User: The target is a group-specific protein from Bacillales, and the binder is an antibody Fv.
Target: MGNIYSAQNIAAYFIYELNEQRVFINSEALQHLLAKVEMDWKSRFGHSAFSENVSSLTTSKYAVKEVYEAYKECGECHLQIPAKEWHLEYGKFQLVHRPYGVPAFTADEQMLINNIIAKYREVILKKVS
Starting binder: VH: QVELVQSGAEVKKPGESLKISCKGSGYYFKYFPIGWVRQAPGKGLEWMGEIGPLRSRIEYSPSFQGQVTISADKSISTAYLQWSSLKASDTAMYYCARIDLSYNAFAYWGQGTLVTVSS VL: DIALTQPASVSGSPGQSITISCTGTSSDVLSRNYMSWYQQHPGKAPKLMIYEVSKRPSGVSNRFSGSKSGNTASLTISGLQAEDEADYYCSSYAYNTRETVFGGGTKLTVL

Here is the predicted structure of the unmutated complex.
């Protein structure tokens, strides 16, 4: 149980969801959330959620290198929309540059992600005060 | 170039229905919340509610809950504000505004839609 | 139950500095540092002047500044000019109730 997704799509989910809740998220926070996904997914489902390699969570400044590289230029700034991907539009045979989409999580996966978001939201609301 | 263009002014009678629109362009519409702000003649700004178009997450001000319907059609980059039965007290200017979450503020505003409700 | 209270009007002479206050009734407003200020000229849509208490969007004059102390945010306009005559609104976001709140507005008159 538990599917495997691109970390870019899971990152996009966090960005979209936290923006709809009007909660701050920057590049560092995004990596913290991905680290929480790695830990909780392994605990719940027995494997990583990510198709990408996961860095050492105790020695690396990022959980997933590909996501770190995609958002590092934003620095400490709030992430408004996800990084863009090149996507082949088969009907037109053209590459288009569009933000990463969100995963279609199963109910169990969604519950796990929702718990991570709820805990993060509580932390952020305390820090802003 | 971010732009919000609202539907034109409306003159209606009490009891009639109305749906006004706000079309966004120059950005990825479905990823940014749109708020609706009312301004009665000679009065201040009142937040009515907002919609996140991606998953149609809607928040209403308690003062407007049940009085209006907020919706969006992300396929045509348009948000809507809708009454099933207008009252004379609904006479006001209505603005849509895009929430810029980097600022947590309304950075982009439509030009406004004047709604006049009179017998 | 969140409200923002502003004076109904303030006035000043060209070249002076004036301050418009905005006082919240809830610690949720104060604890978030998401105060913003809008300028509205007659017949026009509001324009964002200040966000996050004290930051200016690109294109807004540095004569406009914002601050917060306790339950009160302040907009200060230095070097007052005739074009500053407008209505000014403060706004904040209440995270617990997910509501945006506007102050009642302040009419600035330049004499």
What site does the antibody cover?

Reply: It covers helical target residues, including Tyr16, Glu20 and Leu125, plus loop and strand residues such as Arg22, Gln80, Ile81 and Pro99. Binder residues carry H: or L: for the heavy or light chain, target residues have no prefix, and numbering is sequential along each chain. All structures and binding changes here are computed predictions, not measurements. Each mutant is compared with the template, the best design so far.

User: Is the antibody a worse binder after H:F32N/H:D100N?

Reply: Yes, it is predicted to bind worse. In the template, H:Phe32 rests against Gln80 and Ile81, while H:Asp100 grazes Gln80. The mutant cannot be placed reliably, so its contacts are unknown. Losing the aromatic ring may matter, but the two replacements cannot be judged separately.

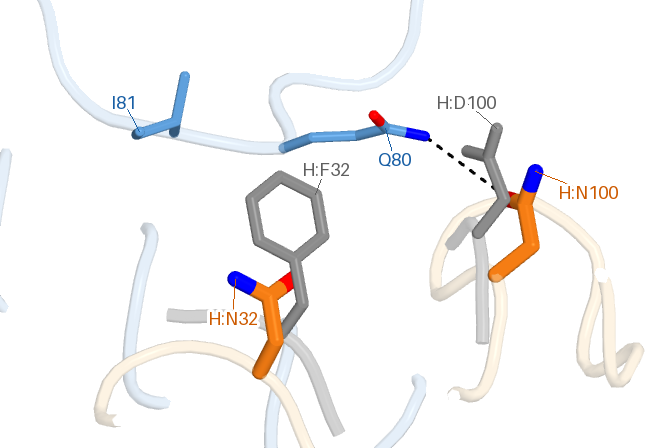
H:F32N/H:D100N beside Gln80 and Ile81, with old side chains gray, new ones orange and target residues blue. Dashes in these pictures mark polar contacts in a single prediction; the description keeps to bonds found in a majority of the models.

User: True or false: L:Y93W/L:Y95H strengthens binding.

Reply: False; predicted binding gets weaker. Both tyrosines lie against Arg22, and L:Tyr95 also touches Leu125 and hydrogen-bonds to the Arg22 backbone. The mutant has no dependable bound arrangement, leaving it unclear which new ring is unsuitable.

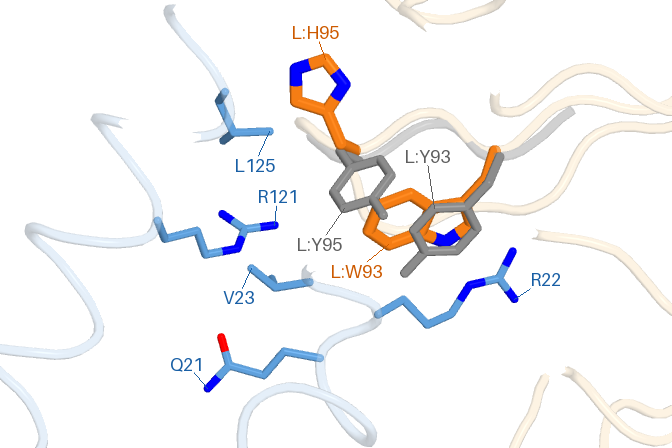
L:Y93W/L:Y95H with target Arg22, Arg121 and Leu125.

User: Tell me whether H:Y31F gains or loses affinity.

Reply: Neither; predicted affinity is essentially unchanged, and the template stays. Phenylalanine keeps the tyrosine's contacts with Tyr16 and Pro99 and adds Ile81 and Pro82, while H:Leu101 loses contact with Asn19. The hydroxyl therefore seems dispensable in this template.

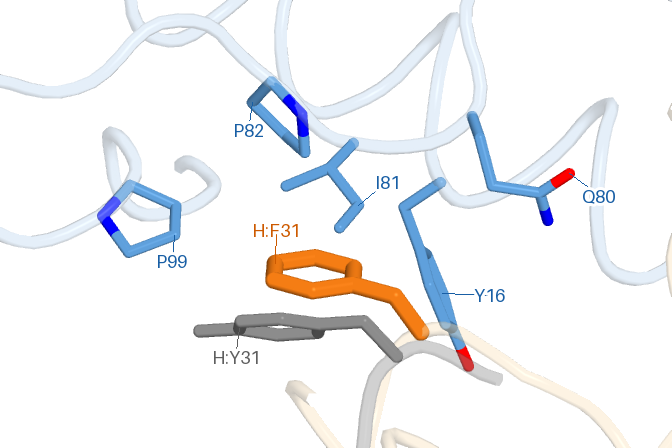
H:Y31F with target Tyr16, Ile81, Pro82 and Pro99.

User: Does H:L101Y make a worse binder than the template?

Reply: No, it is predicted to bind far better and becomes the template. Leucine sits against Asn19, Arg22 and His78. Tyrosine keeps the hydrogen bond from its own backbone to Gln80, lies against Asn19 and Gln80, and adds a hydrogen bond to the Asn19 backbone. A ring with a polar tip plausibly suits these polar surroundings better than leucine does. Neighbors shift too: H:Asp100 gains a hydrogen bond to Gln80, while the H:Ser102 backbone loses one.

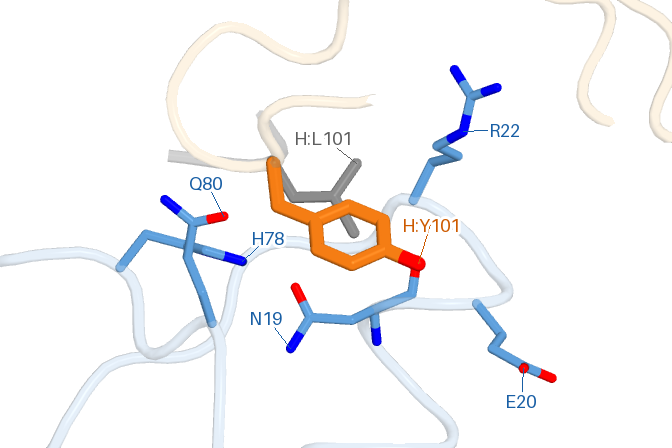
H:L101Y with target Asn19, Arg22, His78 and Gln80.

User: True or false: H:D100H improves binding.

Reply: False; modelled binding weakens. The aspartate hydrogen-bonds to Gln80, whereas histidine hardly reaches it, and H:Phe32 also loses its Gln80 contact. A compact carboxylate appears to be the better partner for this glutamine's amide.

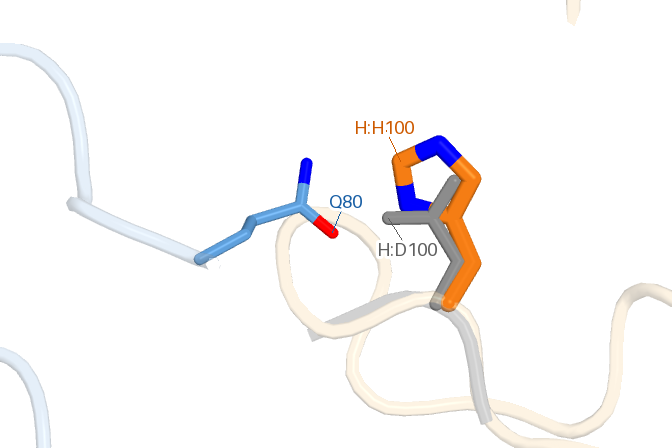
H:D100H with target Gln80.

User: Does the H:Y28V mutant gain or lose affinity?

Reply: It loses predicted affinity. H:Tyr28 spans Ile81, Lys84 and Pro99, hydrogen-bonding to Lys84 and the His97 backbone. Valine makes no lasting target contact, probably because it is too short and has no polar group.

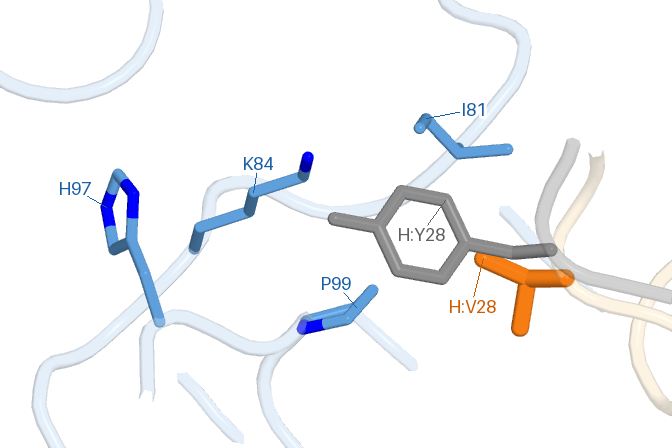
H:Y28V with target Ile81, Lys84, His97 and Pro99.

User: Is binding worse after H:Y28D/H:Y31F?

Reply: Yes, it is predicted to be far worse. H:Asp28 keeps none of the tyrosine's contacts and forms no steady salt bridge with Lys84. H:Phe31 still lies against Tyr16, Ile81 and Pro99 but loses a hydrogen bond to Tyr16. Since H:Y31F alone is neutral in the starting design, position 28 is the likelier cause, although the template differs.

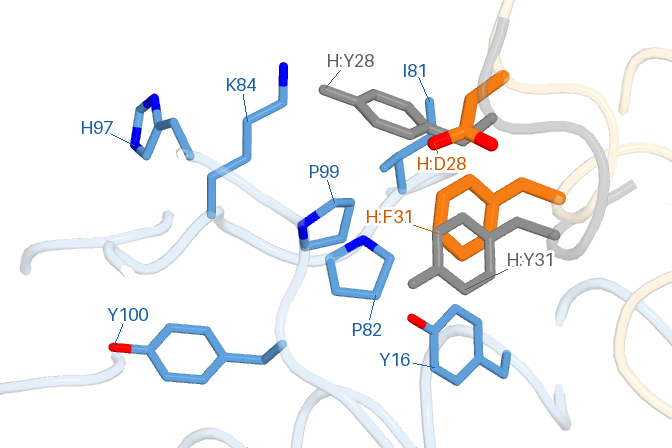
H:Y28D/H:Y31F with target Tyr16, Ile81, Lys84 and Pro99.

User: True or false: L:T100E strengthens binding.

Reply: True, predicted binding improves, and this mutant becomes the template. Threonine only brushes Arg22, whereas the longer, negatively charged glutamate forms a salt bridge with it. That pairing apparently outweighs losses elsewhere, including the salt bridge between H:Arg55 and Glu17.

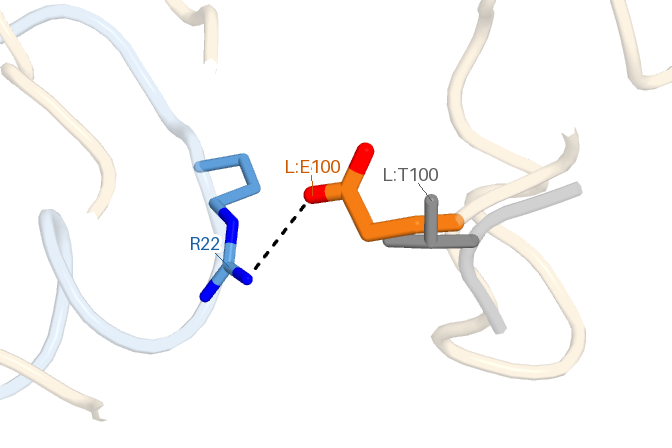
L:T100E with target Arg22.

User: Tell me whether H:K30T/H:P33L gains or loses affinity.

Reply: It loses affinity in the prediction. Either residue at heavy position 30 scarcely meets Tyr16. H:Leu33 settles against Glu20, which proline only skims, and H:Arg55 gains salt bridges to Glu17 and Glu20. However, H:Asp100 loses its Gln80 hydrogen bond, and H:Tyr101 no longer rests against Asn19 and Gln80. Those losses may explain the decline, but neither replacement can be singled out.

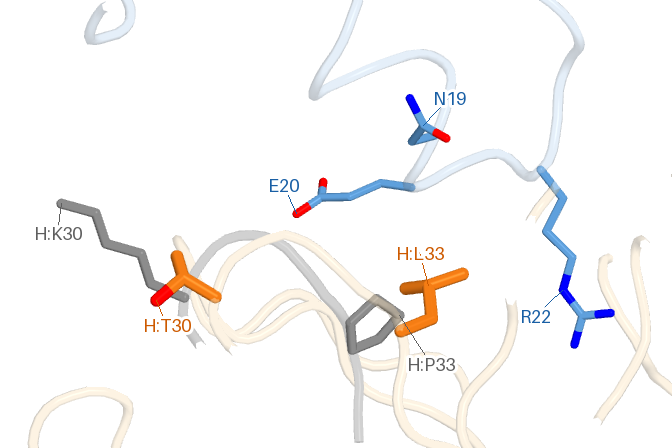
H:K30T/H:P33L with target Asn19, Glu20 and Arg22.

User: Is H:I99L a worse binder than the template?

Reply: Yes, its computed binding is much worse. Leucine actually makes fuller contact with Arg22 than isoleucine does. Elsewhere, H:Tyr28 loses its hydrogen bond to the His97 backbone while H:Tyr31 gains one to Tyr16. These mixed changes do not explain so large a drop; isoleucine's branching may help shape the binder's loop.

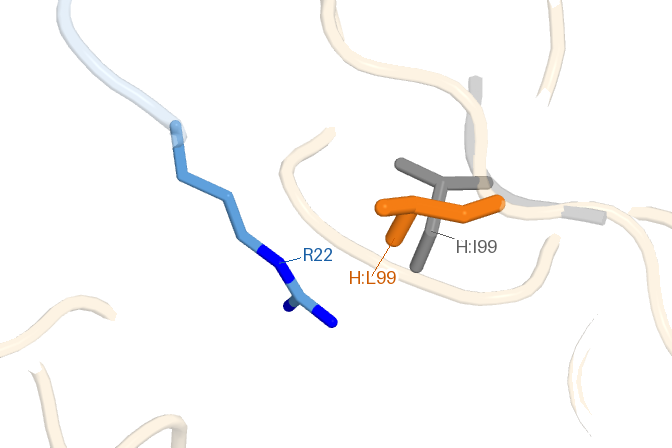
H:I99L with target Arg22.

User: True or false: H:R55T/L:S31P tightens binding.

Reply: False; binding is expected to weaken. H:Arg55 lies along Tyr16 and hydrogen-bonds to it through its own backbone, whereas threonine merely grazes Glu20. Light position 31 stays at the fringe of Val128 and Ser129, though neighboring L:Arg32 loses its Val128 contact. Losing the long arginine is a plausible cause, but the proline may contribute.

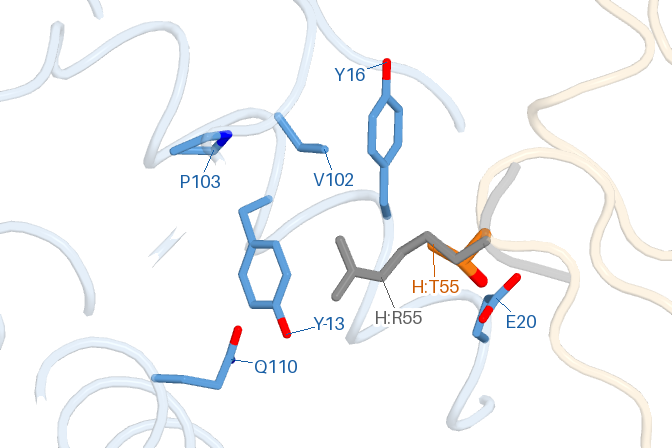
H:R55T with target Tyr16, Glu20, Val102 and Pro103.

User: Does H:L54V/H:D100Y gain or lose affinity?

Reply: It loses a great deal of predicted affinity. In the template, H:Leu54 contacts Tyr16 and Val102, and H:Asp100 hydrogen-bonds to Gln80. The mutant's position on the target is too uncertain to show new contacts. Shortening one side chain, enlarging the other, or both could be responsible.

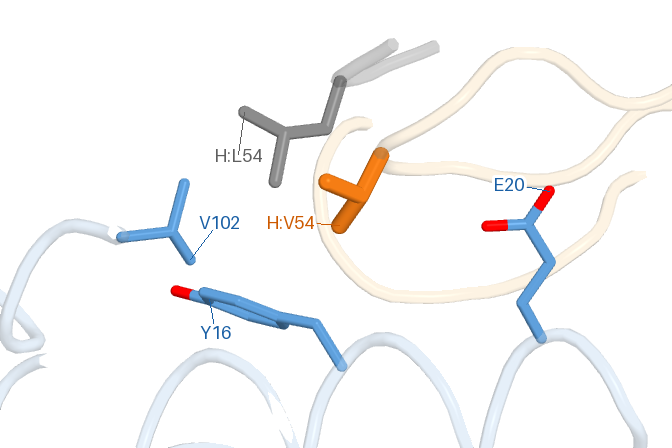
H:L54V with target Tyr16, Glu20 and Val102.

User: Is the antibody a worse binder after H:P33I/H:L54Y?

Reply: No, it is predicted to bind better, and both replacements enter the template. H:Ile33 rests against Glu20, which proline hardly reaches. H:Tyr54 keeps leucine's contacts with Tyr16 and Val102 and adds a hydrogen bond to the Val102 backbone. Elsewhere, H:Phe32 regains Ile81 and H:Tyr101 meets His78. Closer packing and the added bond could both help, though their shares are unknown.

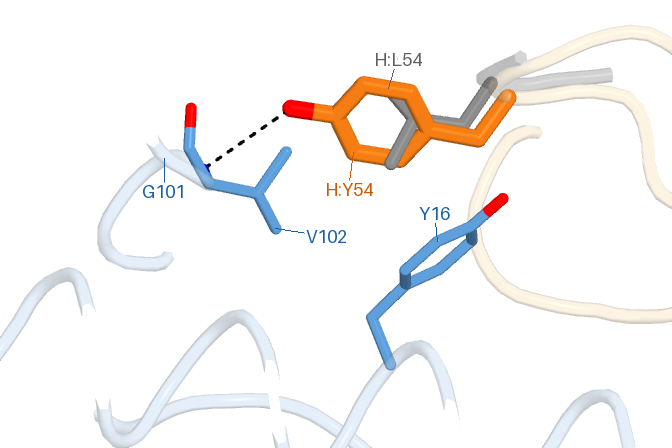
H:L54Y with target Tyr16, Gly101 and Val102.

User: True or false: H:I33Y strengthens binding.

Reply: False; modelled binding gets far weaker. Tyrosine contacts Glu20 as isoleucine does, while the L:Tyr95 backbone loses its hydrogen bond to Arg121. The local contacts offer little explanation, but the ring may be too bulky here.

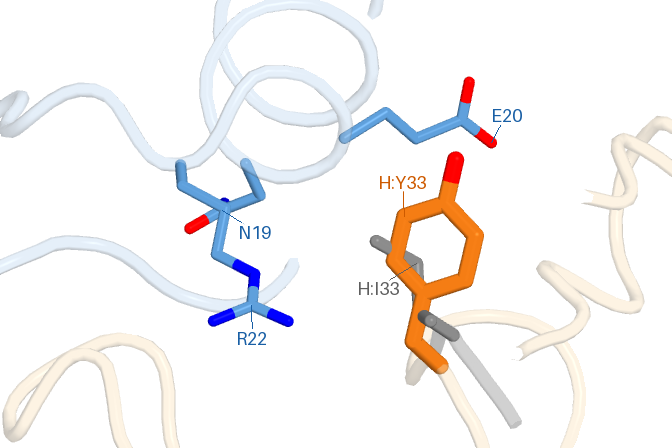
H:I33Y with target Asn19, Glu20 and Arg22.

User: Tell me whether H:E50W/H:P53F gains or loses affinity.

Reply: Its predicted affinity falls sharply. H:Glu50 forms a salt bridge with Arg22, whereas tryptophan only brushes Glu20. Heavy position 53 has marginal contact with Glu20 either way, and H:Tyr28 and H:Tyr31 both lose some packing. Removing the charge pair is a likely cost, though the added bulk at either position may also hurt.

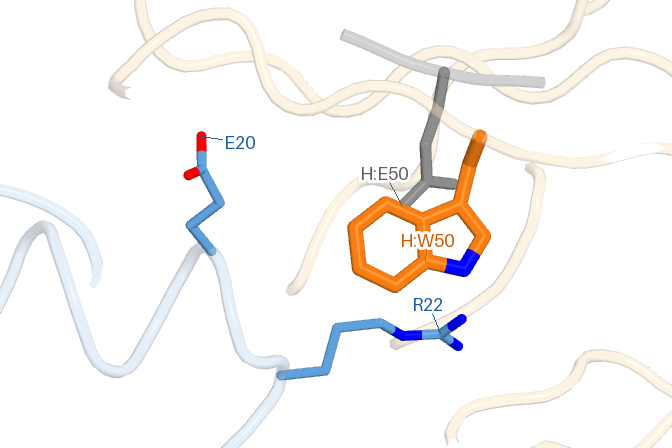
H:E50W with target Glu20 and Arg22.

User: Which design is best overall?

Reply: The one carrying H:P33I/H:L54Y/H:L101Y/L:T100E. It is predicted to bind far better than the starting antibody, with a confidently modelled interface.
Its sequence: VH: QVELVQSGAEVKKPGESLKISCKGSGYYFKYFIIGWVRQAPGKGLEWMGEIGPYRSRIEYSPSFQGQVTISADKSISTAYLQWSSLKASDTAMYYCARIDYSYNAFAYWGQGTLVTVSS VL: DIALTQPASVSGSPGQSITISCTGTSSDVLSRNYMSWYQQHPGKAPKLMIYEVSKRPSGVSNRFSGSKSGNTASLTISGLQAEDEADYYCSSYAYNTREEVFGGGTKLTVL

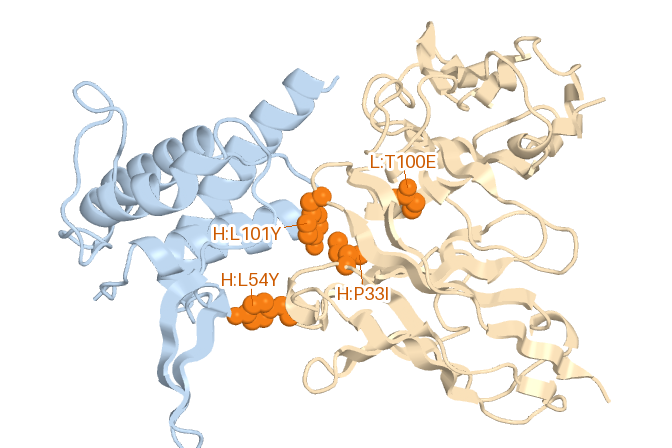
The whole final complex, with the target pale blue, the binder pale orange and side chains that differ from the start as orange spheres.

User: What does this target want from a binder?

Reply: The predictions favor surrounding target Arg22 with acidic partners, H:Glu50 and L:Glu100, alongside the rings of L:Tyr93 and L:Tyr95. Around Asn19 and Gln80, they favor tyrosine at heavy position 101, supported by the compact hydrogen-bond acceptor H:Asp100.

The Ile81 and Pro99 patch suits aromatic rings: H:Tyr28, and tyrosine or perhaps phenylalanine at heavy position 31. H:Ile33 against Glu20 and H:Tyr54 against Tyr16 and Val102 are favored as a pair.

The predictions argue against short side chains at heavy position 28, bulky rings at heavy positions 33 and 100, and probably removing the charge of H:Glu50. They also favor keeping H:Ile99, where even the closely related leucine carries a large predicted cost.